Editing a minibinder against a bacterial DUF4402 protein

The target, a bacterial DUF4402 domain-containing protein: MVKKIYIYISISVIMSLFAIDAKSQGVINGTATAEIIEALRAAEIATLNFGRFSPESSGGEIRITPQGVRTAAGTVSLSGGQYNPASFQLAGQSDATITVTLPQGSITLTNPTTGKTMEVYNWETNNVSSIGTGVLTKGQLILNVGATLRVGTVADNPVGQYAGSYVITFSYN

The starting minibinder, 67 residues long: SKERVNVELAISLKEDPETGLVFAIVTESRTREIEYDDGSIELFPSVTIYHLAITRAEFDALKEALQ

Structure prediction before any mutation:
């Protein structure tokens, strides 16, 4: 879908070009203050991966917890292979609290060969489903993000690979 | 008060030739700076990770459109 990708990237580029430059009016007084905050850095070190599985007659759900536990409900057979939550390495100000903004609602995984889809929802980290918090111990935090995948019947979800896009935001407050 | 916003982008790409998918991880680092009337400054940094899965055809079309 070229249009959605073009719009997304264009918005980011346009915002970079139109950064607001508000000049401070020079104020001379007997007080000057400044606050130094370490830059916040984040990198995705593992992509959310539900692993391999086979849908059956009624379909079902597959859940990956932030702790890396995979479970199934309904009529879905789990197979071997790799599965994991999404994982992010954060760095910044020691002992600062980080707010994590997870996707709200569902995102879509698509099989590019068949156009069939699955939905990913119930995003989770630590103890909250849409917004989480964490602490940068010694300026570091590894944060895991789990979710639940809705799997349809064999007809709904023929064999193949399903992939999709997601967005996660980290902020000091 | 006055406000400034600085944005930096980092892009990492990985291709899977077997499936024809391109995985792009875009890291957007934003810093909002608010200067208050008393001259104090407050910084609000945030980082957004965009995990994108697009087809090679979509990626190539986007590259061409950005030329």
């Amino acid at each position: 879908m070229v249009k959605k990708i073009y719009i997304y990237i264009s918005i980011s580029v346009i915002m970079s070009l139109f950064a607001i430059d508000a000049k401070s009016q020079g104020v001379i007084n007997g007080t000057a203050t400044a606050e130094i905050i370490e830059a916040l850095r984040a990198a995705e070190i593992a992509t959310l991966n539900f692993g391999r599985f086979s849908p059956e007659s009624s379909g079902g759900e597959i859940r990956i917890t932030p702790q890396g536990v995979r479970t199934a409900a309904g009529t879905v057979s789990l197979s071997g292979g790799q599965y994991n939550p999404a994982s992010f390495q954060l760095a910044g100000q020691s002992d600062a609290t980080i707010t994590v903004t997870l996707p709200q609602g569902s995102i879509t995984l698509t099989n590019p060969t068949t156009g069939k889809t699955m939905e990913v929802y119930n995003w989770e980290t630590n103890n909250v489903s849409s917004i989480g918090t964490g602490v940068l111990t010694k300026g570091q935090l590894i944060l895991n993000v789990g979710a639940t995948l809705r799997v349809g019947t064999v007809a709904d979800n023929p064999v193949g690979q399903y992939a999709g896009s997601y967005v996660i935001t980290f902020s000091y407050n | 008060s006055k406000e400034r916003v600085n944005v930096e982008l980092a892009i990492s790409l990985k291709e899977d030739p077997e499936t024809g998918l391109v995985f792009a991880i875009v890291t957007e680092s934003r810093t909002r700076e608010i200067e208050y009337d008393d001259g104090s400054i407050e910084l609000f940094p945030s980082v957004t990770i965009y995990h994108l899965a697009i087809t090679r055809a979509e990626f190539d079309a986007l590259k061409e459109a950005l030329q």

At the site, the binder's third strand paired with a target strand, making backbone hydrogen bonds from binder V47, I49 and H51 to target F170, I168 and Y166. Their side chains reached toward the target stretch from L40 to T47. All structures and outcomes here were computed, and none came from an assay.

Edits always name binder residues. Each round was compared with the parent sequence, the best design up to that point, and its edits were dropped unless noted as kept.

1. The first round combined V5I, I25A and A53R. V5 had no steady contact, I25 lay against target E44, and A53 sat by target A163 to S165. This binder was predicted to underperform the parent sequence badly. It could not be placed reliably; lost packing at 25 or crowding by arginine might have been responsible.

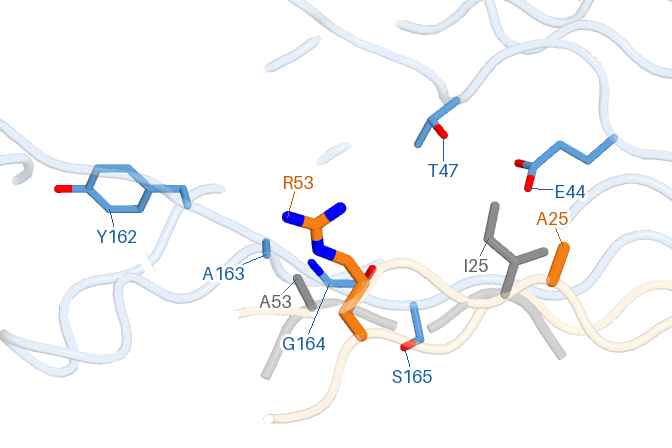
A53R and I25A near target E44 and Y162 to S165, with old side chains gray, new ones orange and target residues blue. Each close-up shows one of several predicted models, with close polar atoms joined by dashes; only those that persist from model to model count as bonds in the text.

2. I49F enlarged a residue resting on target A42 and F88, and came with A53L. With both in place, modelled engagement was worse. Binder F49 additionally reached target A43, E44 and F170, L53 kept alanine's contacts, and I25 left target E44. The extra bulk may have pushed the binder out of position.

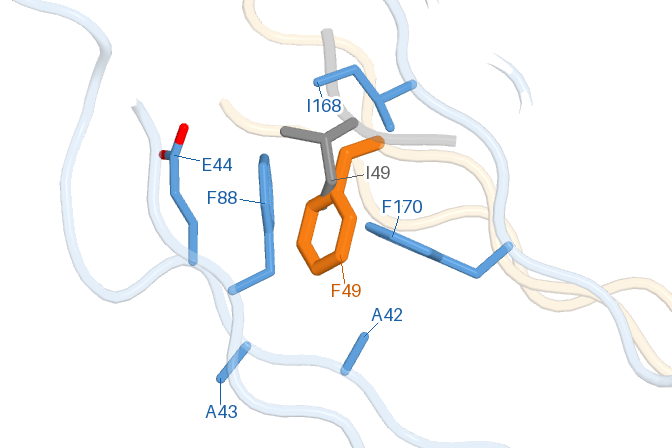
I49F with target A42 to E44, F88, I168 and F170.

3. A53V, beside target A163 and G164, accompanied E58D, which had no steady contact. Predicted affinity turned out about unchanged. Valine kept the packing and the backbone hydrogen bond to target S165, suggesting room for a modest enlargement.

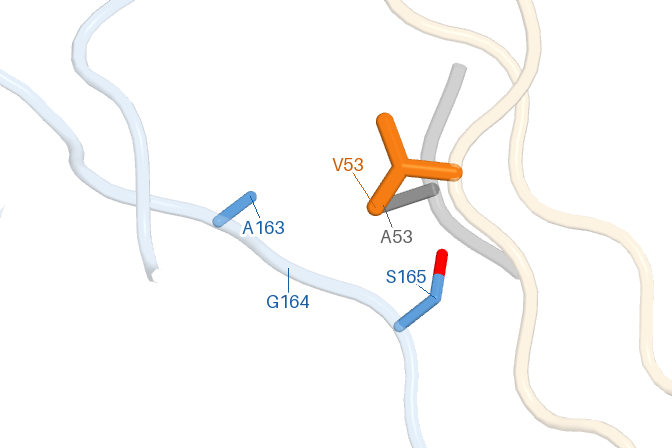
A53V beside target A163, G164 and S165.

4. V47T altered a valine nestled against target L40, R41 and A42, while E3Q lay outside the interface. The variant was predicted to fall far short of the parent sequence, and no dependable complex emerged. Threonine has nearly valine's shape, so burying its hydroxyl was a plausible cost.

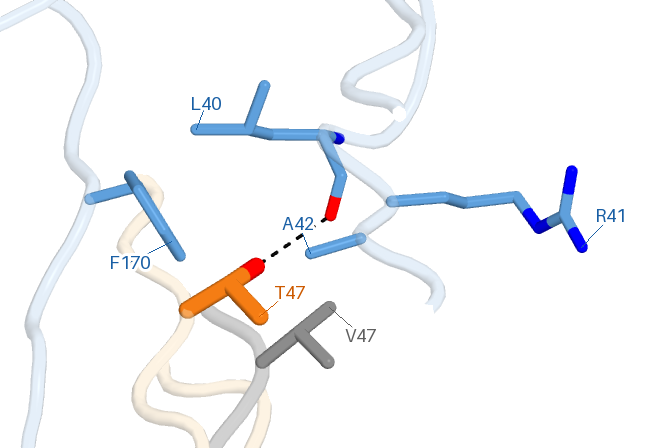
V47T with target L40, R41, A42 and F170.

5. V47M changed the same valine, alongside R30L at a position without steady contact. Modelled engagement was much worse, with no trustworthy placement. Methionine is nonpolar but longer and unbranched, so shape may have mattered at 47 as well as polarity.

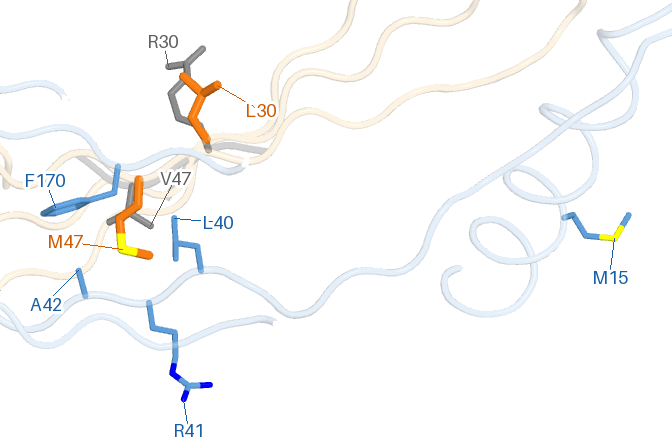
V47M and R30L with target M15, L40 to A42 and F170.

6. I25F, E42A and A61V came next; only I25 had a steady partner, target E44. Computed affinity turned out far lower, and the binding geometry was uncertain. A ring may have been too large at 25, though the other edits could have contributed.

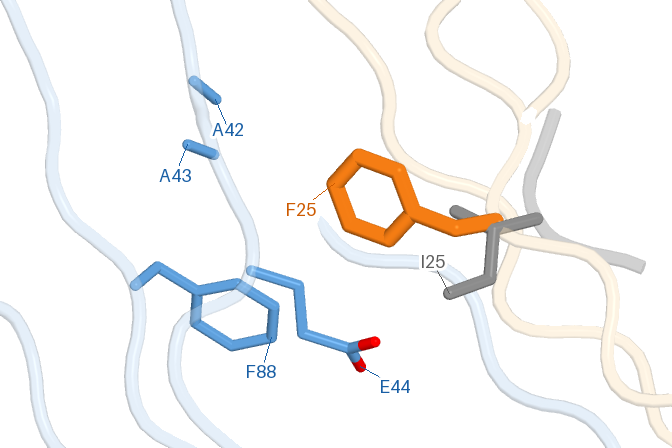
I25F near target A42 to E44 and F88.

7. S40Q, V47E and Y50M replaced residues that, respectively, grazed target T33, rested on target L40 to A42 and leaned on target V167. This binder was predicted to underperform by a wide margin and found no convincing position. Burying a charge at 47 was the likeliest penalty.

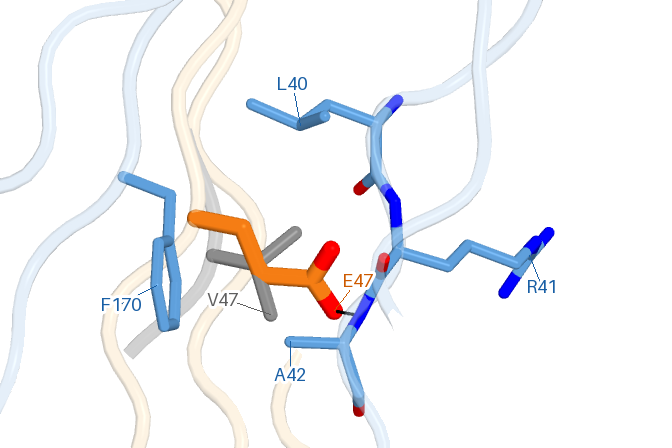
V47E with target L40, R41, A42 and F170.

8. L21F changed a second-strand leucine touching target P112, and E3D a residue without steady contact. With these in place, modelled engagement was far better. The pose moved: binder F21 covered target P112 and Q161 to A163, and binder K14 hydrogen-bonded to the backbone of target E44. The broad ring probably suited this loop surface, as D3 still made no steady contact. Both edits were kept, giving a new parent sequence.

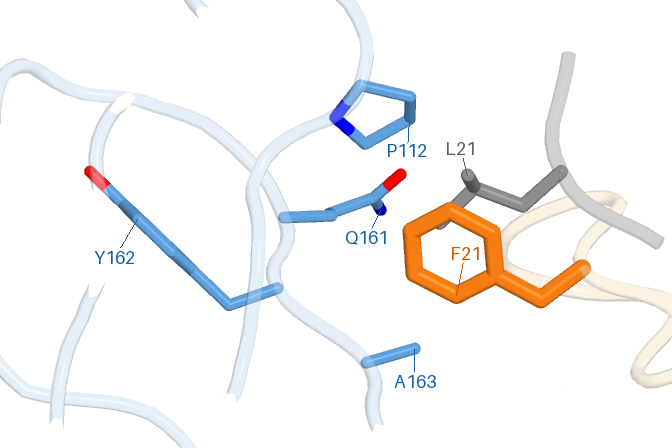
L21F with target P112, Q161, Y162 and A163.

9. F21I replaced that ring, together with L43Y, which had brushed target I37, and E58M, which had brushed target Y6 and S10. Predicted affinity turned out roughly unchanged. Binder I21 held only target Q161 and A163, while binder Y43 settled onto target I37, possibly offsetting the loss.

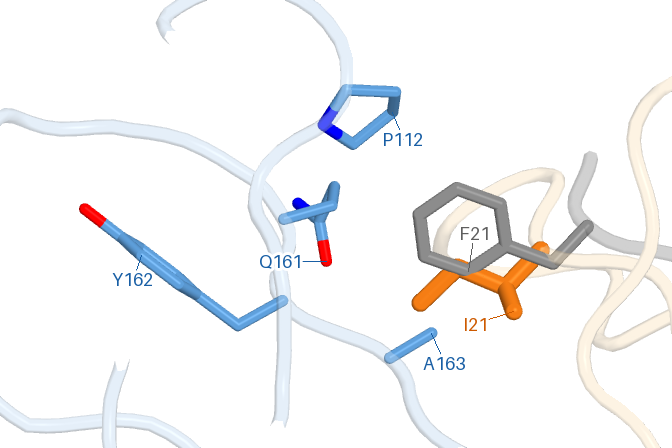
F21I with target P112, Q161, Y162 and A163.

10. T19H, V26I and S46H changed residues that met target Q161, L17 (faintly) and S171, respectively. The variant was predicted to bind much more weakly than the parent sequence. Both histidines kept their partners, but the binder shifted, losing the K14 hydrogen bond and F21's contact with target Y162. No single edit could be blamed.

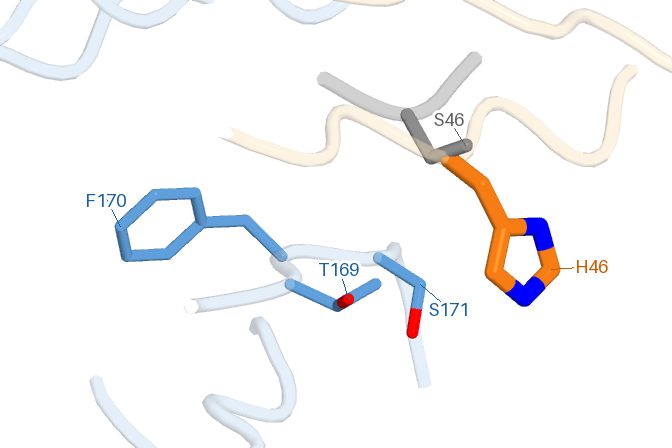
S46H near target T169 to S171, with the old binder laid onto the new pose.

11. E28D and L43I altered residues just grazing target L17 and I37, while A57L lay clear of the target. Modelled engagement was about as good as before. Binder I43 packed against target I37 and D28 had no steady partner, suggesting that these marginal contacts counted for little.

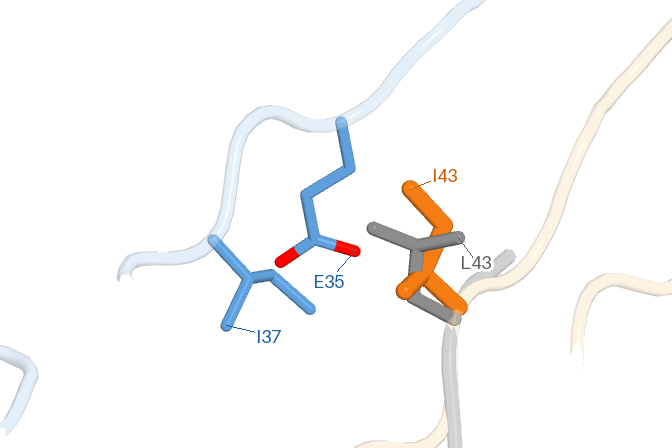
L43I near target E35 and I37, with the old binder laid onto the new pose.

12. I25T and Y50D put polar groups where the binder had packed against target E44 and V167; E33S had no contact to change. Computed affinity turned out far lower. Binder T25 hydrogen-bonded to target E44 and D50 stayed against target V167, but the K14 bond vanished. Aspartate was probably a poor neighbour for a nonpolar valine.

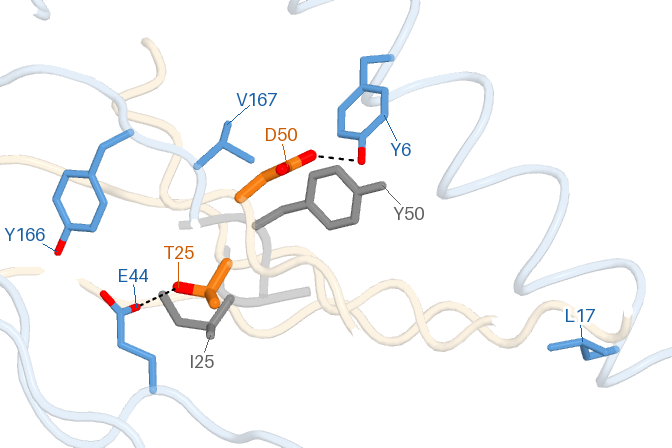
Y50D and I25T with target E44, Y166 and V167.

13. I49L changed the residue on target A42 and F88. H51Q replaced a histidine that hydrogen-bonded to target E44 and packed against target T47 and Y166. This binder was predicted to underperform severely. Binder Q51 bonded to target T47 and Y166 instead, and binder K14 formed a salt bridge with target E44, but binder V47 and L49 both lost target A42. The new polar links apparently could not replace the original fit.

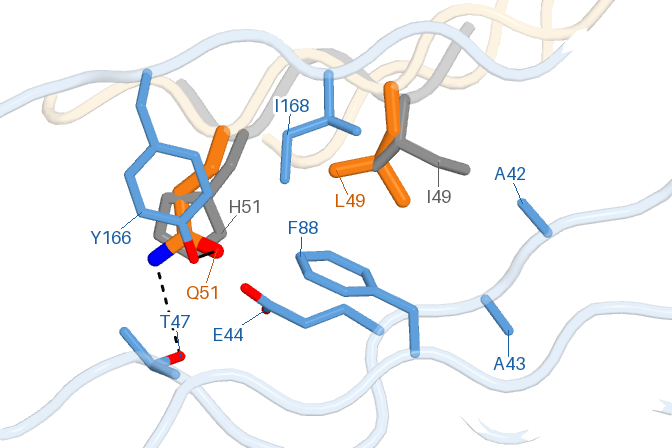
I49L and H51Q with target A42 to E44, T47, F88 and Y166.

14. S46G, V47T and I49T altered the strand where it met target S171, L40 to A42 and F88. With these in place, modelled engagement was far worse, and no credible complex formed. Glycine tends to loosen strands, and both threonines probably weakened the nonpolar face.

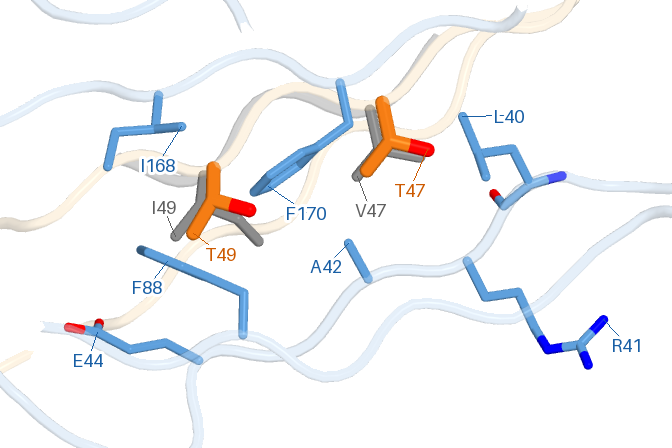
V47T and I49T by target L40 to A42 and F88, with the variant laid onto the earlier design's pose.

15. N6T changed a residue touching target G26, and F21L removed the ring from target P112 and Q161 to A163. Predicted affinity turned out much lower. Binder T6 lost its contact, L21 reached only target P112, and the K14 bond disappeared. This supported the ring's role in round 8, although N6T may have shared the cost.

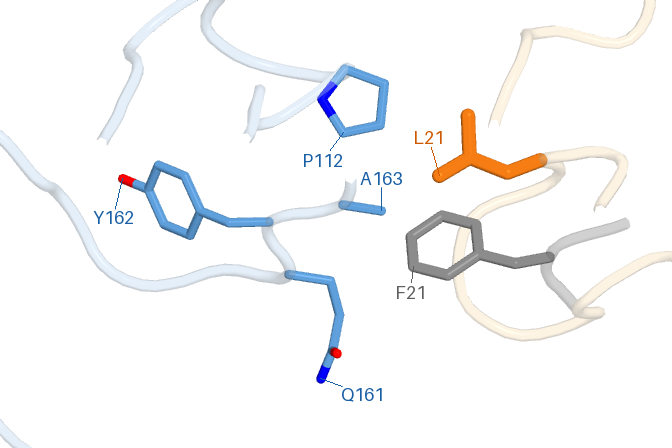
F21L with target P112, Q161, Y162 and A163.

16. F21L was tried with E33P, which had no steady contact, and L52F, which had skimmed target S165. The variant was predicted to underperform the parent sequence. Binder F52 still only skimmed that serine, and L21 touched target Q161 and A163. Isoleucine had done the same in round 9, so the contacts at 21 alone did not explain the drop.

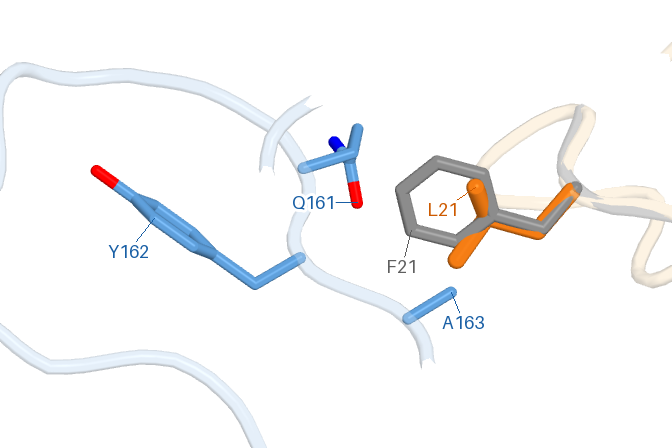
F21L by target Q161 to A163, with the old binder laid onto the new pose.

17. P45I replaced a third-strand proline resting on target Y172, along with S12A and P17K, neither in steady contact. Modelled engagement was better. Binder I45 packed against target I37 and Y172 and made a backbone hydrogen bond with Y172. Proline lacks a backbone NH, so its replacement probably let the strand pairing extend, though P45I was never tested alone. All three edits were kept in a new parent sequence.

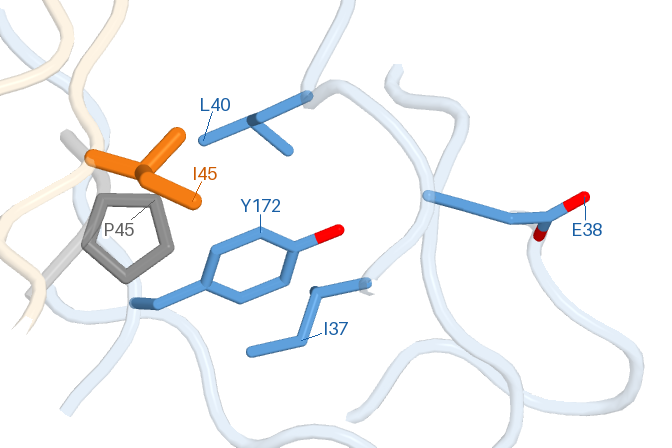
P45I with target I37, E38, L40 and Y172.

18. I25N changed the residue against target E44, while R4Q and L62Q had no steady partners. Computed affinity turned out far lower. Binder N25 hydrogen-bonded to target E44, and binder F21 lost target Y162. As in round 12, a hydrogen bond seemed a poor trade for isoleucine's packing, though L62Q might also have unsettled the binder's helix.

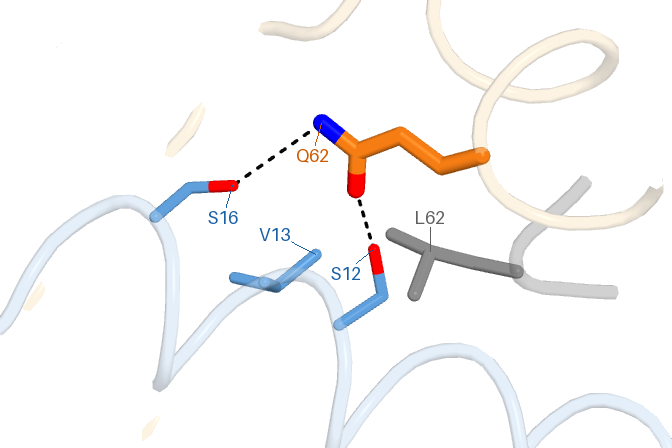
L62Q near target S12, V13 and S16, with the old binder laid onto the new pose.

19. I41V and E58F changed residues lightly touching target A32 and S10, and A53V the one beside target A163 to S165. This binder was predicted to match the parent sequence. The light contacts disappeared, as did binder F23's with target A163, while V53 kept alanine's partners and again appeared tolerated.

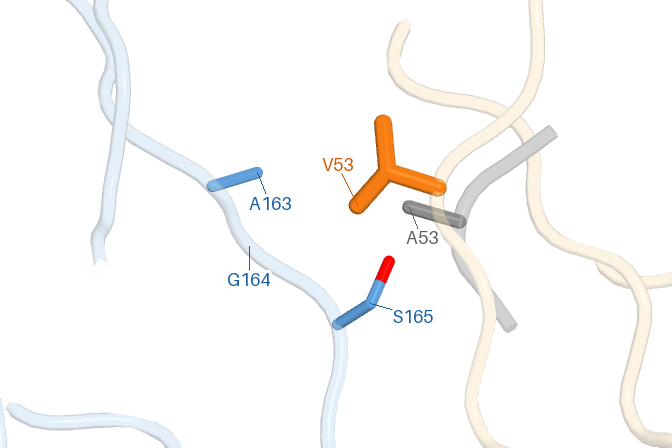
A53V with target A163, G164 and S165.

The best design came from round 17. It carried E3D, S12A, P17K, L21F and P45I, and was predicted to bind far better than the starting design, with a confidently modelled interface.

Its sequence: SKDRVNVELAIALKEDKETGFVFAIVTESRTREIEYDDGSIELFISVTIYHLAITRAEFDALKEALQ

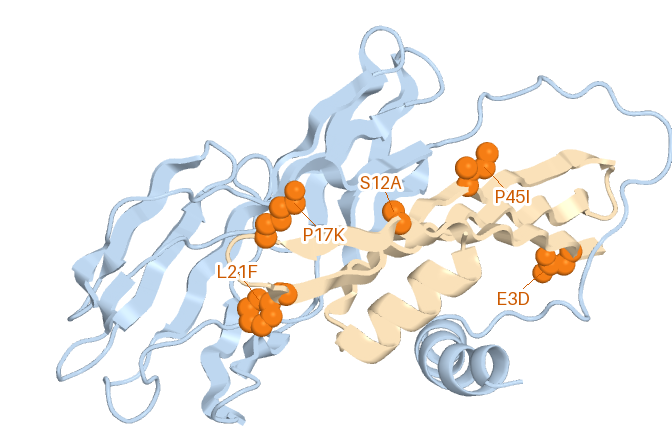
The final complex, with the target pale blue, the binder pale orange and side chains that differ from the start as orange spheres.

For this target, the predictions favored a binder strand paired along target Y166 to Y172, with branched nonpolar side chains at binder I45, V47 and I49 covering target I37, L40, A42 and F88. They also favored histidine at binder 51 and isoleucine at 25 against target E44, tyrosine at 50 on target V167, and phenylalanine at 21 across target P112 and Q161 to A163. Alanine or valine served at binder 53, and positions 43 and 58 appeared permissive.

The predictions argued against proline at binder 45, leucine at 21, a charge at 50, and polar or reshaped side chains at 25, 47 and 49, even when these added contacts. Because edits always came in groups, each preference remained an inference, best supported where several rounds agreed, as at 25 and 47.